How do you grip a helical surface where greasy side chains sit right beside carboxylates? A binder has to cover the nonpolar atoms while leaving each acid either a partner or access to water. That is the problem facing this nanobody (VHH) on a putative DNA-binding protein of the MmcQ/YjbR family, from Rhodobacterales.

Target sequence: MARPPFRQPDQPVAIDQRKESPHSPFMSRDRVNQICATFPGAEVSDPWGGGHDAWKVCGKMFASMGSVTPGVSVKTDSIETAQMLIDAGVGTKAKYFHRSWINIPLDGDEEELRHRLTVSYDIVRSGLTKKLQNSLPPRGE

Starting nanobody: QVQLQESGGGLVQAGGSLRLSCAASGSIISNYISGWYRQAPGKQREFVAISFTRRIRYAGSVKGRFTISRDNAKNTVYLQMNSLEPEDTAVYYCNVLVGRKNYWGQGTQVTVSA

All structures and effects here are computed predictions, plausible but never checked by measurement. Numbering runs sequentially along each chain and follows no antibody scheme.

At the start, binder residues I33, I50 and L97 gather around target M84, while framework Y37 and W104 hydrogen-bond to target D87 and E80, respectively. Every substitution is made in the binder, on the best design so far, which I call the reference.

## Trial 1: position 100

R to I at position 100 replaces a CDR3 arginine that forms a salt bridge with target D77 and lies against V119 and I123. The modelled interaction gets weaker. Isoleucine keeps only the V119 contact, so the lost charge and reach probably both matter.

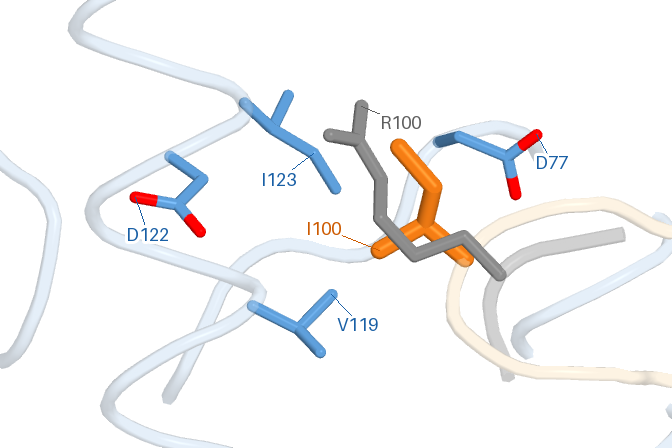
R to I at position 100 near target D77, V119 and I123, with the old side chain gray, the new one orange and target residues blue. Only one of the repeated predictions is pictured each time, with dashes for its possible hydrogen bonds; a bond that most other predictions lack is treated as absent in the text.

## Trial 2: positions 97 and 102

L to I at position 97 comes with N to D at position 102, both in CDR3. The leucine rests on target T81, M84 and L85, and the asparagine grazes E80, T81 and M84. The predicted interaction becomes much weaker, and the binder cannot be placed reliably. Altered branching or a new acid near target E80 could be responsible.

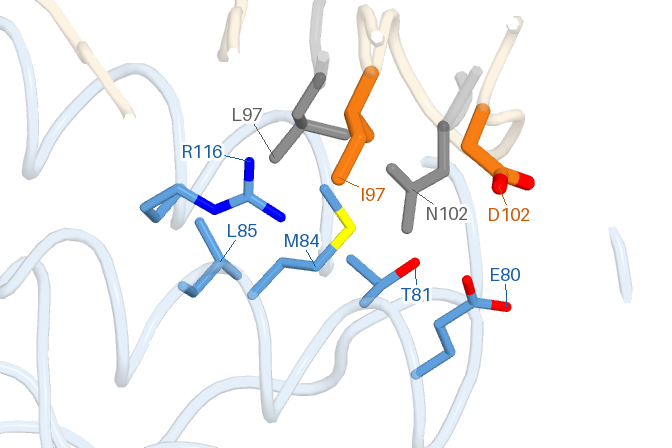
L to I at position 97 and N to D at position 102, near target E80, T81, M84 and L85.

## Trial 3: position 97

L to R at position 97 changes only the leucine covering target T81, M84 and L85. This greatly weakens the modelled interaction, again leaving no trustworthy pose. A long, charged side chain probably suits this largely nonpolar patch poorly, despite the acids around it.

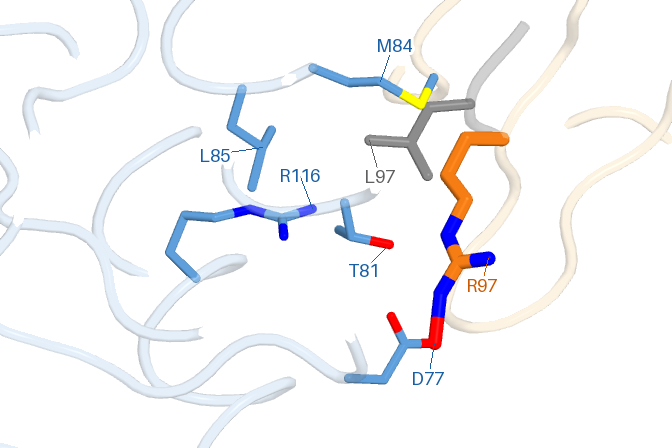
L to R at position 97, near target T81, M84 and L85.

## Trial 4: positions 55 and 100

R to Y at position 55 is paired with R to K at position 100. Binder R55, in CDR2, hydrogen-bonds to the backbone of target G89, while binder R100 pairs with target D77. The computed interaction is far weaker. Lysine preserves the charge, but without a dependable pose or separate variants, neither substitution can be singled out.

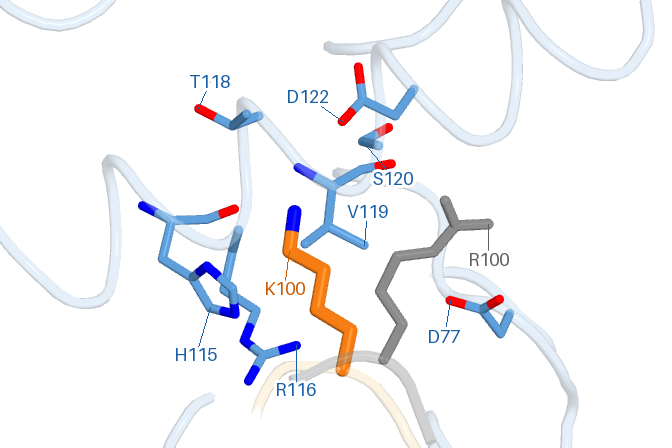
R to K at position 100, overlaid on the reference pose, near target D77, V119 and D122.

## Trial 5: position 53

T to K at position 53 alters a CDR2 residue with no consistent target contact. The modelled interaction gets stronger, and this design becomes the reference. Lysine forms salt bridges with target D109 and E111, so the gain likely comes from reaching acids that the short, neutral threonine leaves unused.

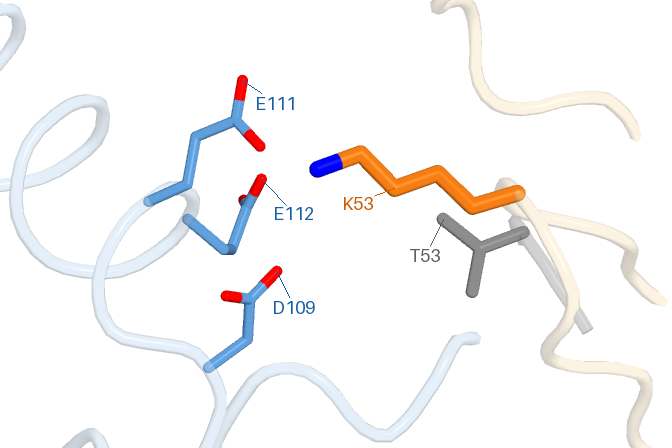
T to K at position 53, near target D109, E111 and E112.

## Trial 6: position 97

L to V at position 97 shortens the side chain lying on target T81, M84 and L85. A much weaker predicted interaction results. Valine touches only M84, binder K53 loses target E111, and binder R55 and R57 lose target G89. Leucine's reach apparently helps seat the wider interface.

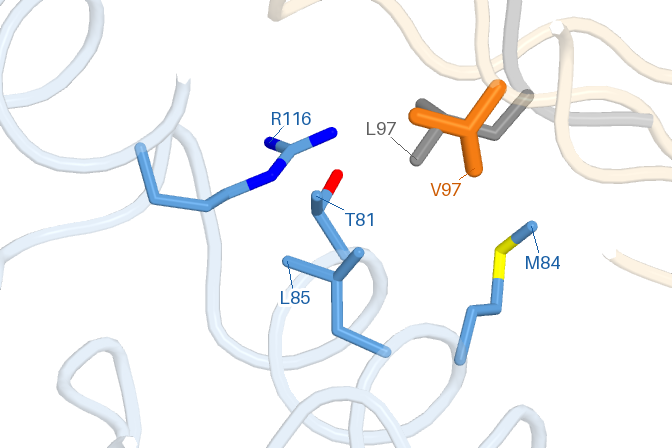
L to V at position 97, near target T81, M84 and L85.

## Trial 7: positions 34 and 100

S to Y at position 34, in CDR1, accompanies R to D at position 100. The serine just brushes target M84, and the arginine pairs with target D77. Together the substitutions make the modelled interaction much weaker.

The tyrosine finds no stable contact, and the aspartate keeps only target V119. Binder I33, I50 and L97 all lose target M84, although binder N102 and W104 now meet it. Repulsion from target D77 and displacement by the bulky ring are both plausible causes.

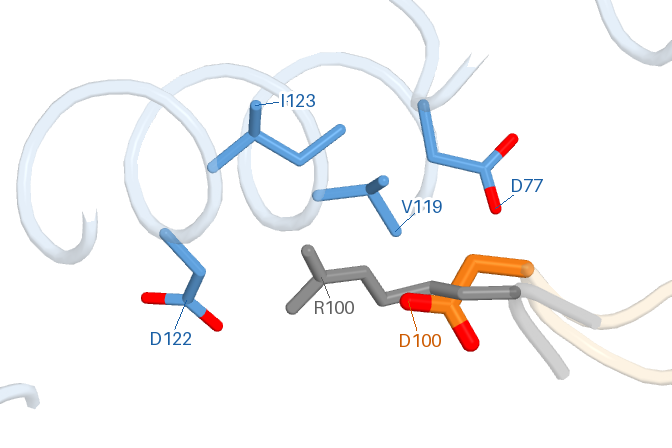
R to D at position 100, near target D77, V119 and D122.

## Trial 8: position 52

F to Y at position 52 adds a hydroxyl to a CDR2 ring that sits against target V90 and E112. The predicted interaction strengthens, so tyrosine joins K53 in the reference. It keeps both contacts, touches target A88 and hydrogen-bonds to E112, while binder K53 switches from target E111 to E112. The hydroxyl probably helps by giving a partner to an acid that the ring already covers.

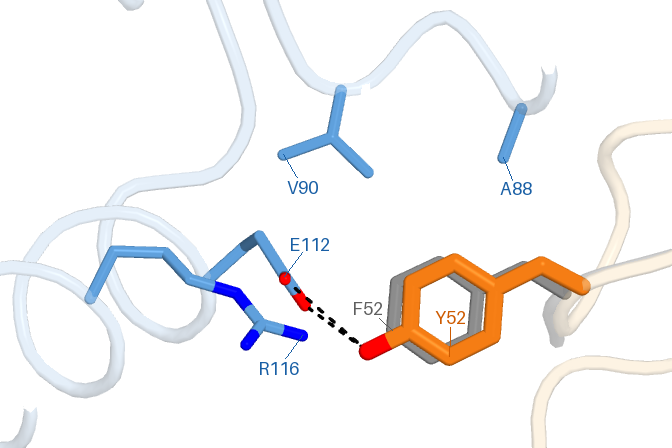
F to Y at position 52, near target A88, V90, E112 and R116.

## Trial 9: positions 34 and 102

S to A at position 34 is combined with N to V at position 102. Both old residues only skim the target, serine at M84 and asparagine at E80, T81 and M84. The modelled interaction gets stronger, and both substitutions enter the reference.

Valine now sits firmly against the residues that asparagine skimmed, alanine stays marginal, and binder I33 regains target A88, a contact lost in the previous trial. Better nonpolar coverage by valine is a reasonable explanation, but alanine may contribute too.

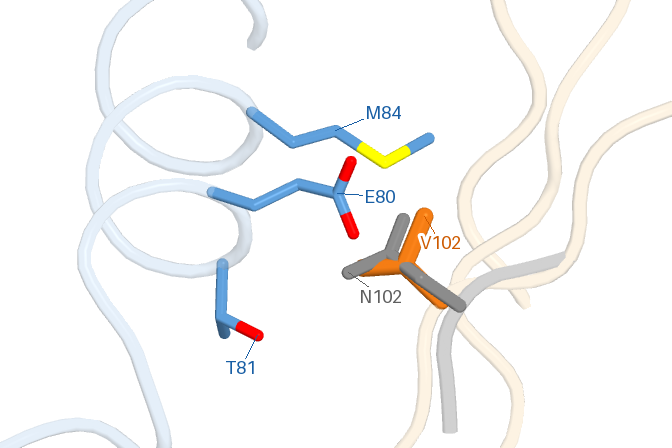
N to V at position 102, near target E80, T81 and M84.

## Trial 10: positions 50 and 95

I to V at position 50, in CDR2, comes with N to F at position 95, in CDR3. The isoleucine spans target M84, D87 and A88, and the asparagine touches M84. The computed interaction comes out weaker. Valine retains only A88 and phenylalanine keeps M84, while binder I33 loses target M84 and binder L97 loses target T81. A gap at one position or crowding at the other could explain it.

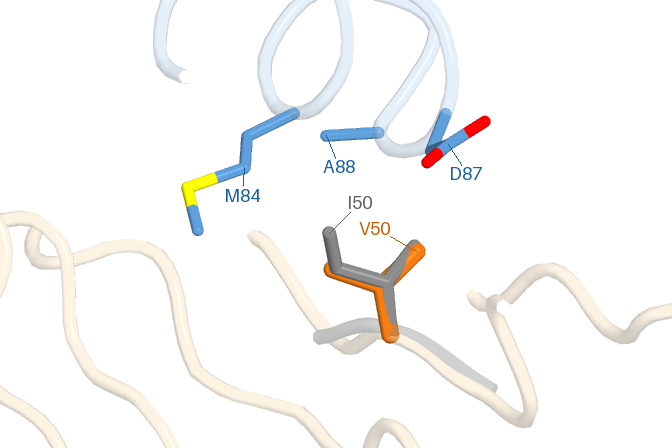
I to V at position 50, near target M84, D87 and A88.

## Trial 11: position 50

I to F at position 50 puts a ring where isoleucine meets target M84, D87 and A88. The modelled interaction weakens sharply. Phenylalanine touches the same residues, so the contacts do not explain the loss, though a poorer shape match is possible.

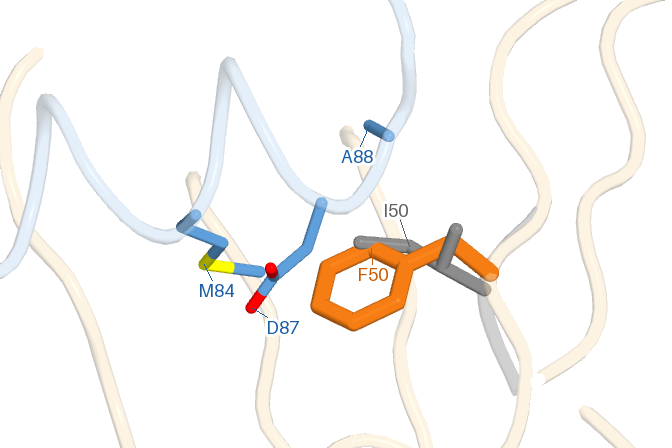
I to F at position 50, near target M84, D87 and A88.

## Trial 12: position 95

N to H at position 95 enlarges a polar side chain touching target M84. The predicted interaction is about the same, and the reference stands. Histidine adds target E80, but binder L97 and V102 lose target M84, so gains and losses may cancel.

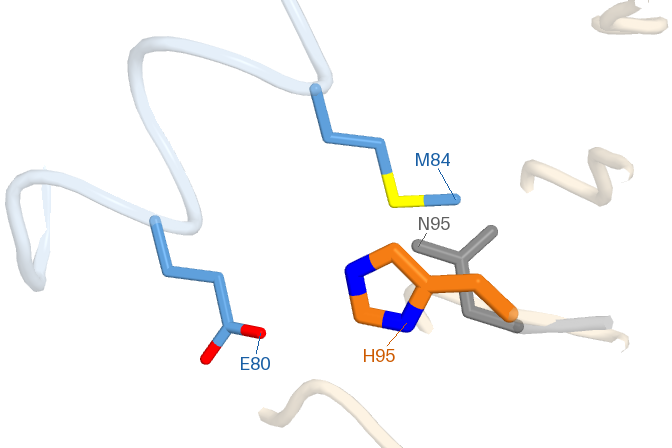
N to H at position 95, near target E80 and M84.

## Trial 13: position 57

R to P at position 57 replaces a CDR2 arginine that hydrogen-bonds to the backbone of target I86 and D87 and lies along D87, A88 and G89. The modelled interaction hardly changes, and the reference keeps arginine. Proline touches only A88. Perhaps the lost hydrogen bonds are worth little more than bonds to water.

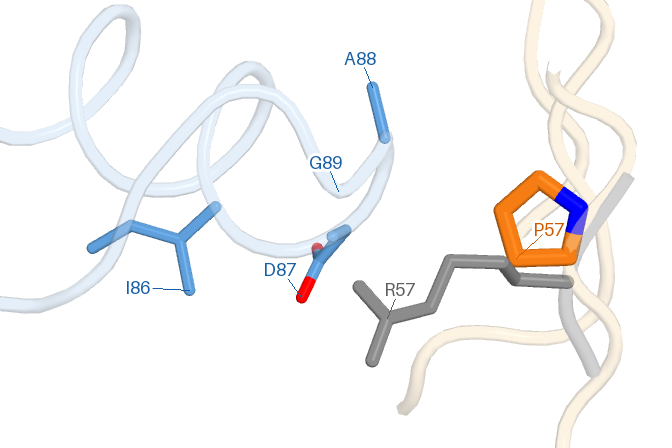
R to P at position 57, near target I86, D87, A88 and G89.

## Trial 14: position 52

Y to V at position 52 replaces a tyrosine that, in the current reference, contacts target V90 and hydrogen-bonds to E112 and R116. The predicted interaction gets weaker. Valine touches target A88 and V90 without those hydrogen bonds, and binder K53 moves from target E112 back to E111. This suggests that the site rewards tyrosine's reach and polar tip.

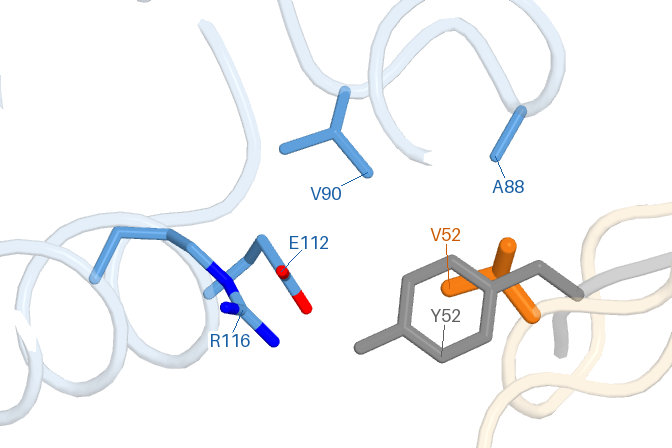
Y to V at position 52, near target A88, V90, E112 and R116.

## Trial 15: position 33

I to A at position 33 trims a CDR1 side chain resting on target M84 and A88. The modelled interaction holds roughly steady, and the reference is retained. Alanine scarcely reaches M84, but binder Y52 picks up target A88 and binder R55 picks up target V90, which may compensate.

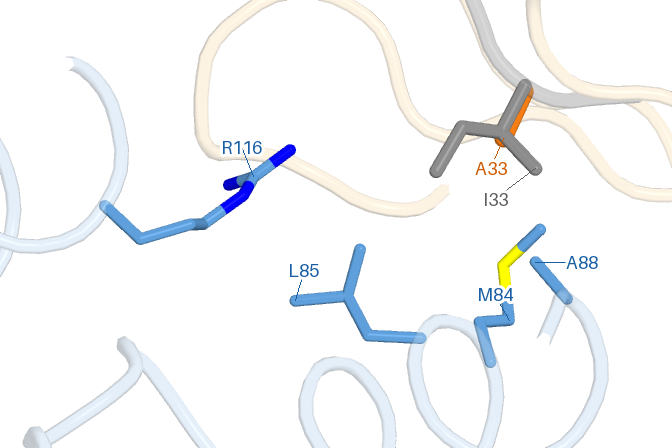
I to A at position 33, near target M84, L85 and A88.

## Trial 16: position 102

V to I at position 102 adds a carbon to the side chain against target E80, T81 and M84. The computed interaction is essentially unchanged, so valine stays. Isoleucine meets the same residues while binder L97 loses target T81, suggesting that extra bulk adds no useful coverage.

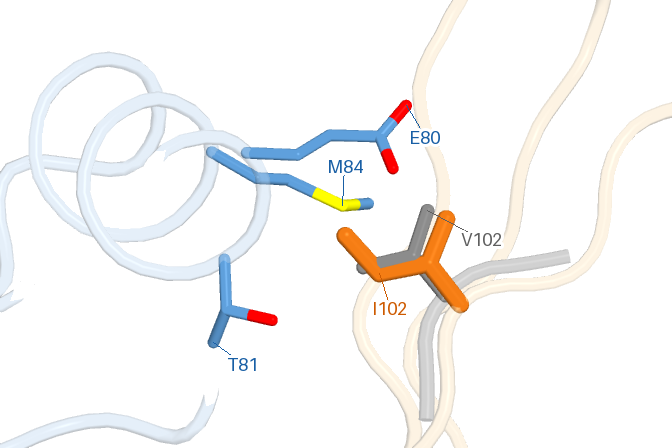
V to I at position 102, near target E80, T81 and M84.

## Trial 17: position 33

I to W at position 33 puts an indole where isoleucine touches target M84 and A88. The modelled interaction gets much weaker. Tryptophan additionally reaches target L85 and V90, but binder I50 loses target M84 and D87. The large ring probably gains its contacts by pushing its neighbor off the helix.

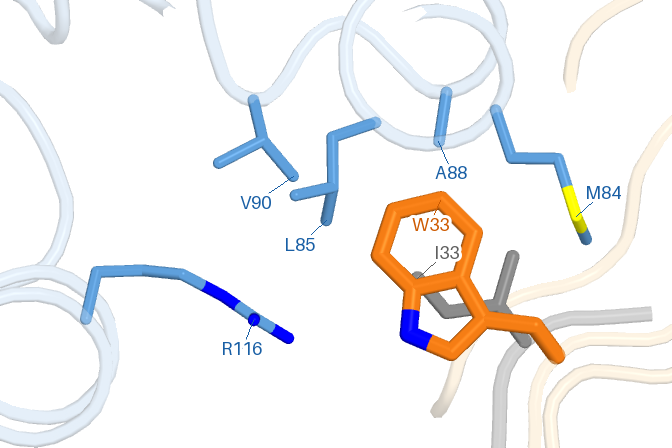
I to W at position 33, near target M84, L85, A88 and V90.

## What this target wants

The best design is the reference from trial 9, carrying S to A at position 34, F to Y at position 52, T to K at position 53 and N to V at position 102. Its predicted interaction is much stronger than the starting design's, and its interface is modelled with confidence.

Final sequence: QVQLQESGGGLVQAGGSLRLSCAASGSIISNYIAGWYRQAPGKQREFVAISYKRRIRYAGSVKGRFTISRDNAKNTVYLQMNSLEPEDTAVYYCNVLVGRKVYWGQGTQVTVSA

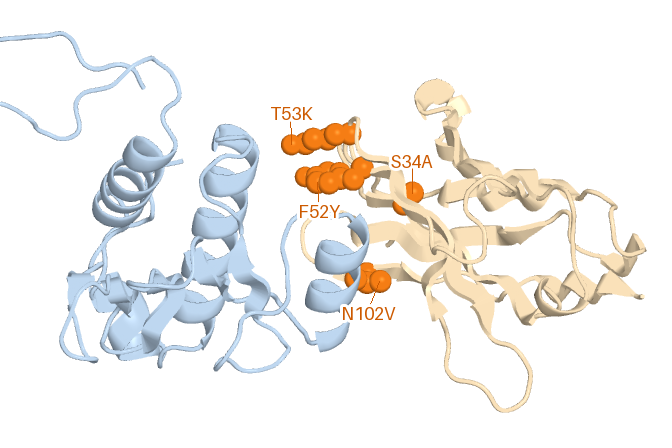
The whole final complex, with the target pale blue, the binder pale orange and the substituted side chains as orange spheres.

Over the target helix around M84, the predictions favor aliphatic side chains of a particular size: leucine at binder position 97, isoleucine at 50, and valine or isoleucine at 102, tested alongside alanine at 34. Toward the edges they favor partners for the acids, with binder R100 facing target D77, binder K53 facing target D109 and E112, and binder Y52 bonding to target E112 and R116. Framework Y37, F47 and W104 also meet target acids, but their importance is untested.

Binder positions 33, 57 and 95 have some latitude, accepting alanine, proline and histidine, respectively. The predictions argue against shortening or charging position 97, placing large rings at 33 or 50, shrinking 52, and giving up the positive charge at 100.